Mutating a nanobody against a helicase domain

The target is a helicase ATP-binding domain-containing protein from Pseudomonadota.

Target sequence: MNRLPIDDVLPALRQALAEHHEAVLEAPPGAGKTTRVPLALLGEPWLAGQSILMLEPRRLAARAAAERLASELGESVGETVGYRIRLDSKVGPQTRIEVVTEGILARRLQDDPALDGVGLVIFDEFHDLLIAHKSSFYCQKITAHPAQPLG

Starting nanobody, numbered sequentially along the chain: QVQLQESGGGLVQAGGSLRLSCAASGQTSGIIFMGWFRQAPGKEREFVALIDSSGRPSYYADSVQGRFTISRDNAETTVYLQMNSLKPEDTAVYYCAATIERDGRIILRYDYWGQGTQVTVSS

Folding the sequences together gives this model.
């Protein structure tokens, strides 16, 4: 497996989320944030089989991230990794990582404020990933970057 | 500012043991994680082991699991790497690195690195 710069901090990320329930991962573009981080966290005991919800700011970025993650697993999109964007979705009953846009997340929160079945939320920013257990997640708590208005 | 100084490297026969130390000085109260990395000639740097500021659970690279143990002396902010059952493939420069908390957030980036200590394992 080729080494990516993000691999240096994955052990620290696992420990941070086990102990502190949230973290900010700062890394330059191309370091592997979107292709390595969600996959590295799927097996964490505290996740307890719950899903990971990853927010991408744009529709093409969300679809591309889901496709790249599924490819890293040797799967098609809609199996372990899926996406939901406006007017287009590929998810299945085994999907554990779901990549969404802000509008989709906002609608989900209107219909399901508890985010049933979600254990972790990741916000993909240009230089940062903002990562939090669902129990620590509130729009106002996880904002190093201004979010679009909900709803 | 944090300064990291490794020590304890050297030449050892295969099957032998070494203990590396990393002493942290300066503004060490903000250190959240300290870890060990290594780089063999012609290879990329790789992660070896990680410990948090409390000495809580340690993570290890698969290649060293069961042979290496990371530990910490809380009184002096010194981290140790006990390396047992050494193999020639463990030959590398070993680096210590640290991550600190900033602005009440855990920023996962190793901003502080030591200069490295050479470990050579002969067959």
């Amino acid at each position: 497996m080729n080494r990516l710069p993000i691999d240096d901090v994955l052990p620290a990320l696992r420990q941070a989320l086990a102990e502190h329930h949230e973290a900010v991962l700062e890394a330059p573009p191309g370091a592997g944030k979107t292709t390595r981080v969600p996959l590295a966290l799927l097996g964490e005991p505290w996740l307890a089989g719950q899903s990971i919800l990853m927010l991408e700011p744009r529709r093409l970025a969300a679809r591309a991230a889901a496709e790249r993650l599924a490819s890293e697993l040797g799967e098609s999109v809609g199996e372990t990794v899926g996406y939901r964007i406006r007017l287009d979705s590929k998810v299945g009953p085994q999907t554990r990582i779901e990549v969404v846009t802000e509008g989709i997340l906002a609608r989900r929160l209107q219909d399901d404020p508890a985010l049933d079945g979600v254990g972790l939320v990741i916000f993909d920013e240009f230089h940062d990933l903002l990562i939090a257990h669902k129990s620590s997640f509130y729009c106002q708590k996880i904002t190093a970057h201004p979010a679009q208005p909900l709803g | 500012q944090v300064q990291l100084q490794e020590s304890g490297g050297g030449l050892v026969q295969a099957g032998g043991s070494l203990r590396l130390s990393c002493a942290a000085s300066g503004q060490t109260s903000g250190i959240i994680f300290m870890g060990w990395f290594r780089q063999a000639p012609g290879k990329e740097r790789e992660f070896v082991a990680l410990i948090d500021s409390s000495g809580r659970p340690s993570y290890y690279a698969d290649s060293v699991q069961g042979r290496f143990t990371i530990s910490r002396d809380n009184a002096e902010t010194t981290v140790y790497l006990q390396m047992n059952s050494l193999k020639p493939e463990d030959t590398a420069v070993y680096y210590c690195a640290a991550t600190i908390e900033r602005d009440g957030r855990i920023i996962l980036r190793y901003d502080y690195w030591g200069q490295g200590t050479q470990v050579t394992v002969s067959s």

Nothing here is measured in a lab: every structure and every effect comes from a computer prediction.

1. What do F33G, I106V and R109Y do to the starting nanobody? In CDR1, F33 rests on target A12, Q15 and A16. In CDR3, I106 touches target A16 and H20 and makes a backbone hydrogen bond with V24, while R109 forms a salt bridge with target E26. Predicted affinity is far lower, and the model cannot place the binder reliably. Two hydrophobic side chains shrink and a charge pair goes, so any of the three could be responsible. The starting nanobody remains the working design, the base for further mutations.

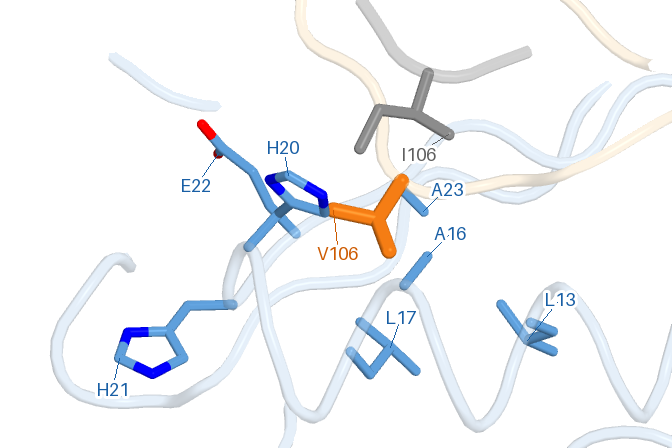
I106V laid onto the earlier pose near target A16 and H20, with the old side chain gray, the new one orange and target residues blue. These views use one predicted model apiece and draw its polar contacts as dashes; the text counts only contacts that most of the models share.

2. How about I32F, at a CDR1 position with no consistent target contact? Predicted affinity is higher. The new ring lies against target H20, and that aromatic pairing probably explains the gain. Elsewhere, binder R102 gains a salt bridge with target E26, while binder D52 loses both a hydrogen bond to target Q15 and an unfavorable approach to the like-charged E19. I32F joins the working design.

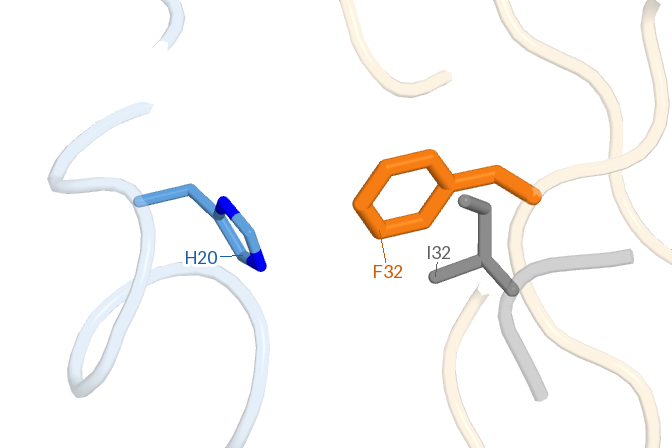
I32F beside target H20.

3. What comes of combining S58D, Y59T and R102W? In CDR2, S58 has no steady partner and Y59 leans on target P11, while R102 in CDR3 pairs with target E26. Predicted affinity drops sharply, with no dependable pose. Losing the ring against proline or the salt bridge could account for it, as could adding an acid near target E19. None is kept.

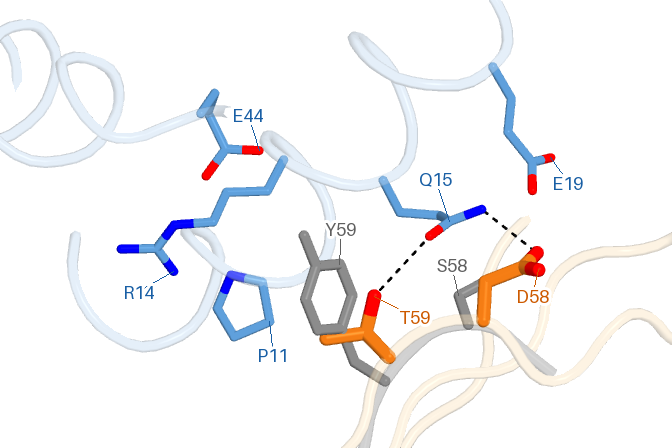
Y59T and S58D with target P11, R14, Q15 and E19.

4. Where do R56K, R105K and L108W lead? Binder R56 forms a salt bridge with target E19, and R105 touches target V24. L108 nestles among target A12, L13, A23, V24 and L25, with a backbone hydrogen bond to V24. The result is much lower predicted affinity and no trustworthy placement, so the working design stands. Both lysines preserve the charge, which makes the bulky tryptophan the likeliest culprit, though it is not tested alone.

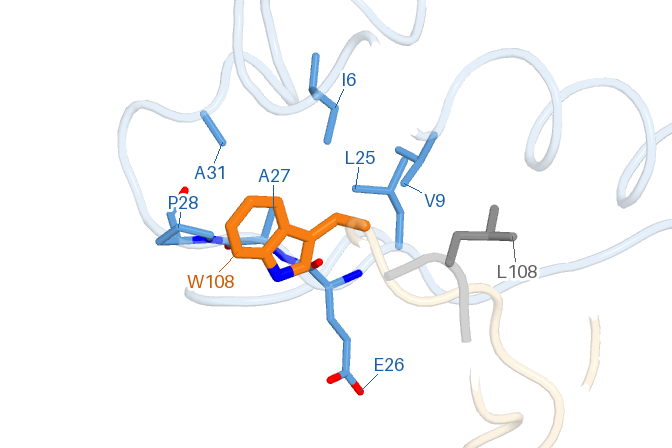
L108W laid onto the earlier pose, near target V9, L25 and E26.

5. What about F32D, R105F and L108E? These replace the ring on target H20, the arginine on target V24 and the leucine in the hydrophobic patch around target L13 and L25. Predicted affinity is again far lower, the pose is uncertain, and the design is set aside. Burying a glutamate among nonpolar side chains would cost it its water without supplying a partner charge, although the other two mutations may also contribute.

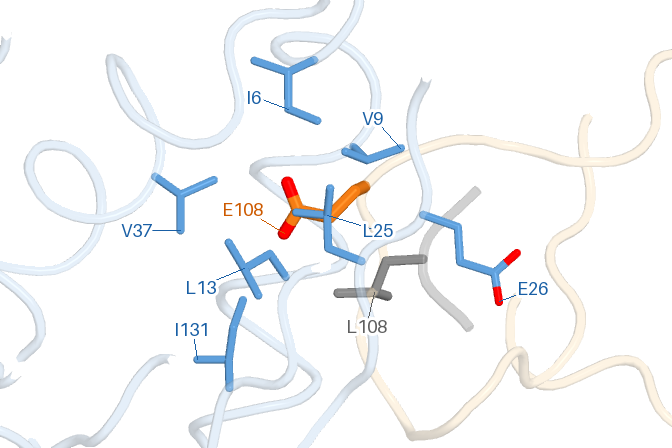
L108E laid onto the earlier pose, near target V9, L13 and L25.

6. How does the binder respond to D52R, Y59V and L108F? D52 only grazes target Q15 and H20, Y59 contacts target P11, and L108 occupies the hydrophobic patch. Predicted affinity falls steeply and no convincing complex emerges, so these are dropped too. Phenylalanine is nonpolar, but its rigid ring may be the wrong shape for the site. The CDR2 mutations cannot be ruled out.

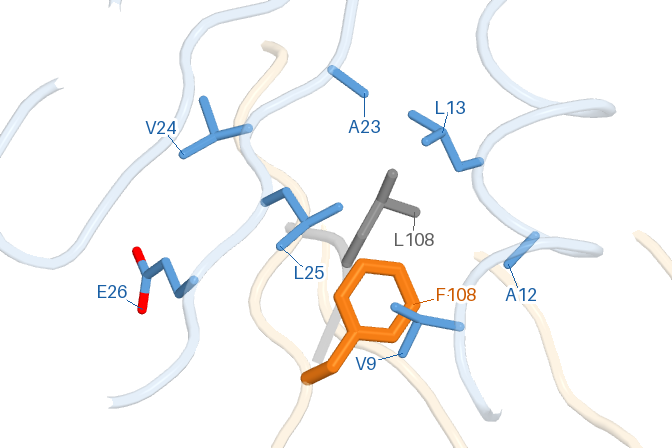
L108F laid onto the earlier pose, among target A12, L13 and L25.

7. What does L108I do alone? The leucine touches target A12, L13 and A23 through L25, and isoleucine is the same size with its branch nearer the backbone. Predicted affinity is about the same. I108 keeps those contacts, reaches target V9 and adds a backbone hydrogen bond with target E26. The site seems to accept either aliphatic shape, with no clear reward for the extra contacts. The working design keeps leucine.

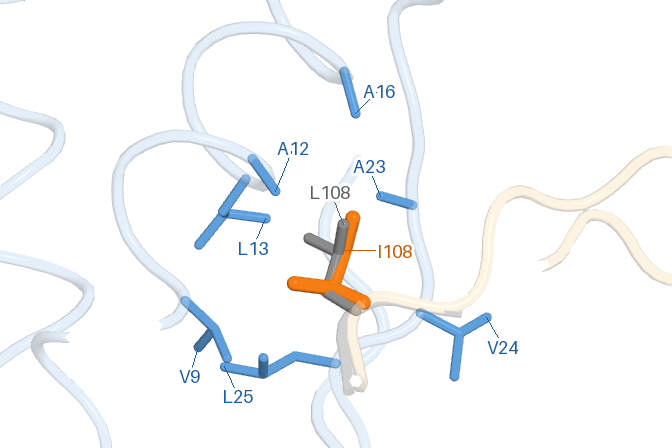
L108I among target V9, A12, L13, V24 and L25.

8. Does M34V matter? This CDR1 methionine makes no lasting contact with the target. Predicted affinity is essentially unchanged. Valine makes none either, as fits a position that usually faces the nanobody's core, and M34 stays.

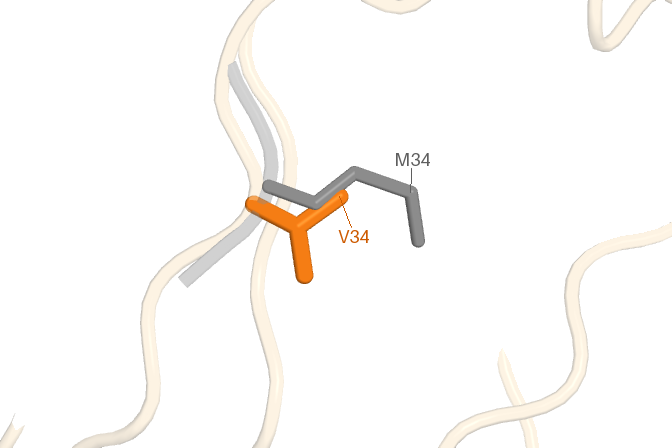
M34V, with no target residue close enough to draw.

9. What happens with F32A, R56G and L108I? F32 lies on target H20, R56 pairs with target E19, and L108 sits in the hydrophobic patch. Predicted affinity is far lower, with no reliable pose, and the design is discarded. Since L108I alone is neutral, the loss probably comes from removing the ring, the salt bridge or both.

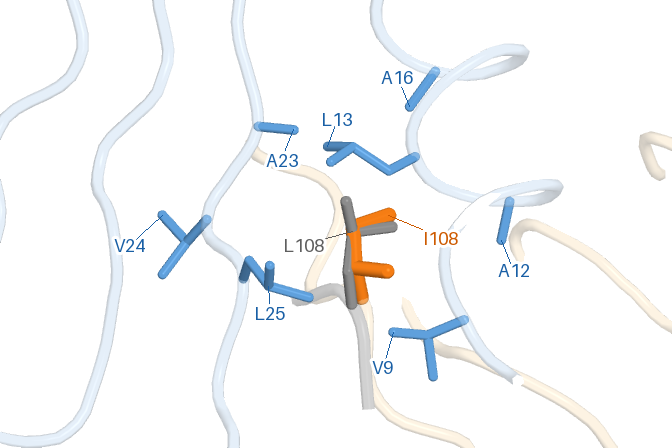
L108I with target A12, L13, V24 and L25.

10. And R105K, L108I and Y110W together? In this stretch of CDR3, R105 touches target V24, L108 fills the hydrophobic patch, and Y110 contacts target V9. Predicted affinity rises. K105 still touches V24, and I108 again adds V9 and the backbone bond to E26. W110 covers both D8 and V9 on the target and hydrogen bonds to the backbone of D8. Its larger ring and indole NH are a plausible source of the gain, but no design isolates it. All three enter the working design.

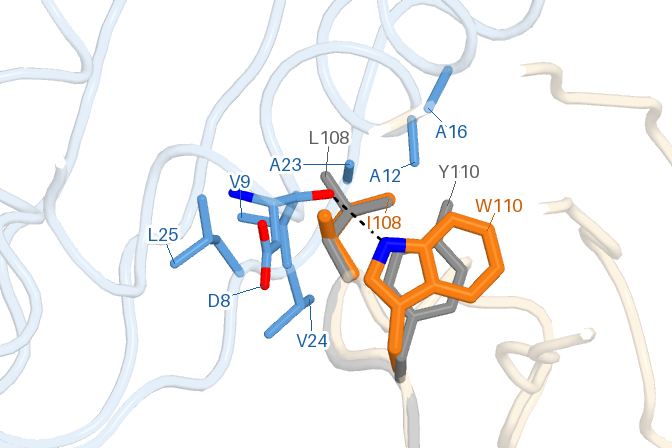
L108I and Y110W with target D8, V9, A12 and L25.

11. What is the effect of F33S, K105V and I106N? F33 covers target A12, Q15 and A16, K105 touches target V24, and I106 contacts target A16 and H20 while its backbone bonds to V24. The model predicts much lower affinity and cannot settle on a pose. Polar side chains at binder positions 33 and 106 probably cover the surface around target A16 poorly, though the blame cannot be divided. The working design is unchanged.

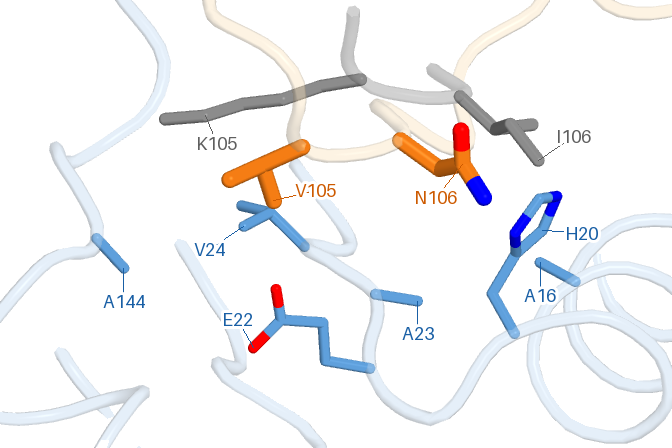
I106N and K105V near target A16, H20 and V24.

12. What does F33V do by itself? It swaps the ring on target A12, Q15 and A16 for a smaller side chain that is still hydrophobic. Predicted affinity is far lower, and the pose becomes unreliable. Alanines leave a helix face flat and open, and it likely takes a broad ring to cover it. That would also fit the designs with glycine and serine here. F33 stays.

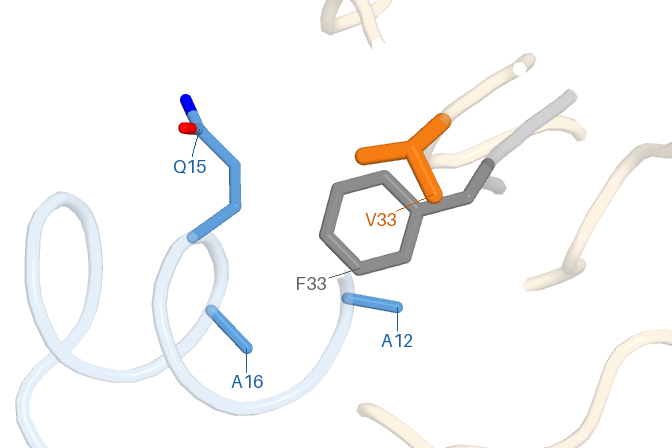
F33V facing target A12, Q15 and A16.

13. How do F32H, Y59Q and I108D fare? F32 meets target H20, Y59 meets target P11, and I108 lies in the hydrophobic patch with backbone bonds to target V24 and E26. Predicted affinity plunges, leaving no credible pose, and none is carried forward. As with glutamate, an acid at binder position 108 is the obvious suspect, but the other two contacts also become more polar.

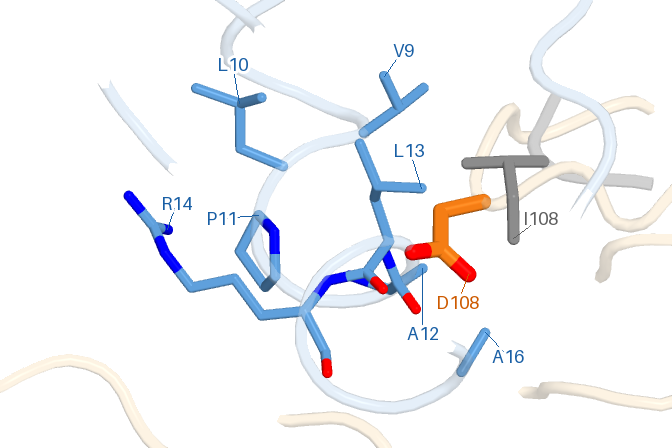
I108D laid onto the earlier pose, near target V9, A12 and L13.

14. What follows from I107V, I108L and W110Y? I107 touches target V24 and E26, I108 spans the patch from target V9 to L25, and W110 holds target D8 and V9. Predicted affinity is lower. V107 loses V24, L108 loses V9 and the backbone bond to E26, and Y110 no longer reaches D8. A new hydrogen bond from binder S58 to target Q15 apparently does not compensate. Because leucine and isoleucine performed alike at 108, positions 107 and 110 are the likelier causes. The working design holds.

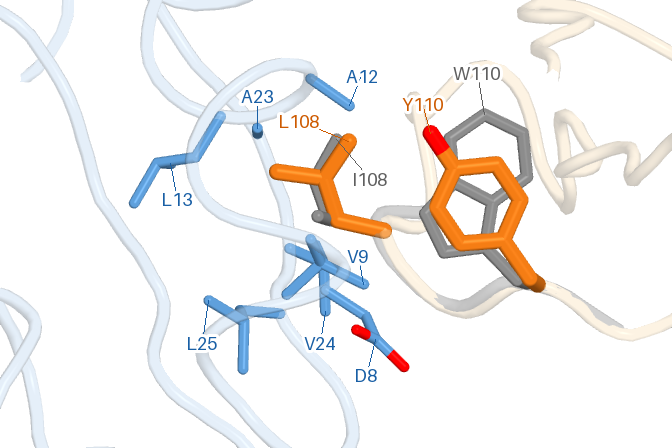
I108L and W110Y with target D8, V9, A12 and L25.

15. How much does I106V change on its own? It removes one carbon from the side chain that touches target A16 and H20, at a residue whose backbone bonds to target V24. Predicted affinity is far lower. The backbone bond survives, but both side-chain contacts vanish, and binder D52 ends up near the like-charged target E19. Valine seems too short to reach the helix, which may also help explain the first design. I106 is retained.

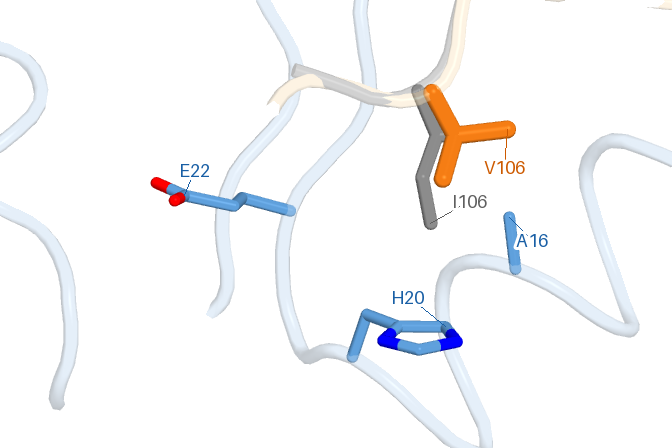
I106V near target A16, H20 and E22.

16. What about D103Y, K105R and D111A? Neither CDR3 aspartate has a steady target contact, and K105 touches target V24. Predicted affinity is higher. R105 still touches V24, and neither Y103 nor A111 gains a regular partner, so the contacts do not explain the result. Removing two negative charges might suit a site bearing D8, E19 and E26, but that is a guess. This becomes the working design.

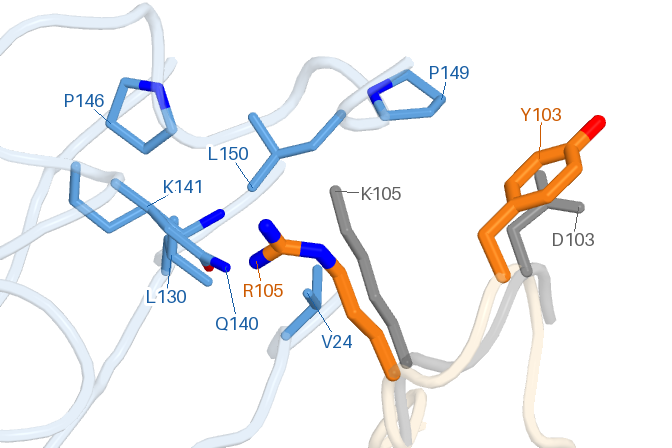
K105R and D103Y, with target residues including V24, L130 and P146.

That last design is the best overall. It differs from the start by I32F, D103Y, L108I, Y110W and D111A, with position 105 back to arginine. Its predicted affinity is far higher than the starting nanobody's, and the modelled interface is moderately confident.

Final sequence: QVQLQESGGGLVQAGGSLRLSCAASGQTSGIFFMGWFRQAPGKEREFVALIDSSGRPSYYADSVQGRFTISRDNAETTVYLQMNSLKPEDTAVYYCAATIERYGRIIIRWAYWGQGTQVTVSS

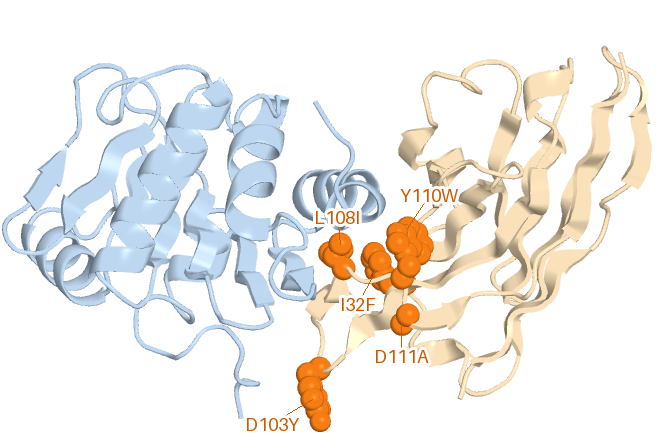
The whole final complex, with the target pale blue, the binder pale orange and side chains that differ from the start as orange spheres.

Against this target, the predictions favor a binder that covers the helix from D8 to H20 and pairs its CDR3 backbone with the strand at V24 and E26. Single mutations give the clearest evidence: the binder needs a broad ring at 33 over target A12 and A16, needs isoleucine's reach at 106, and benefits from phenylalanine at 32 against target H20. Position 108 takes leucine or isoleucine. On less direct evidence, tryptophan at 110 suits target D8 and V9, isoleucine suits 107, and tyrosine at 59 suits target P11.

Around that hydrophobic center, the favored design pairs arginines with the target's acids: R45 with D8, R56 with E19, and R102 and R109 with E26. The predictions argue most firmly against shrinking binder positions 33 or 106. Acids and aromatic rings at 108 also look worth avoiding, though they appear only alongside other mutations.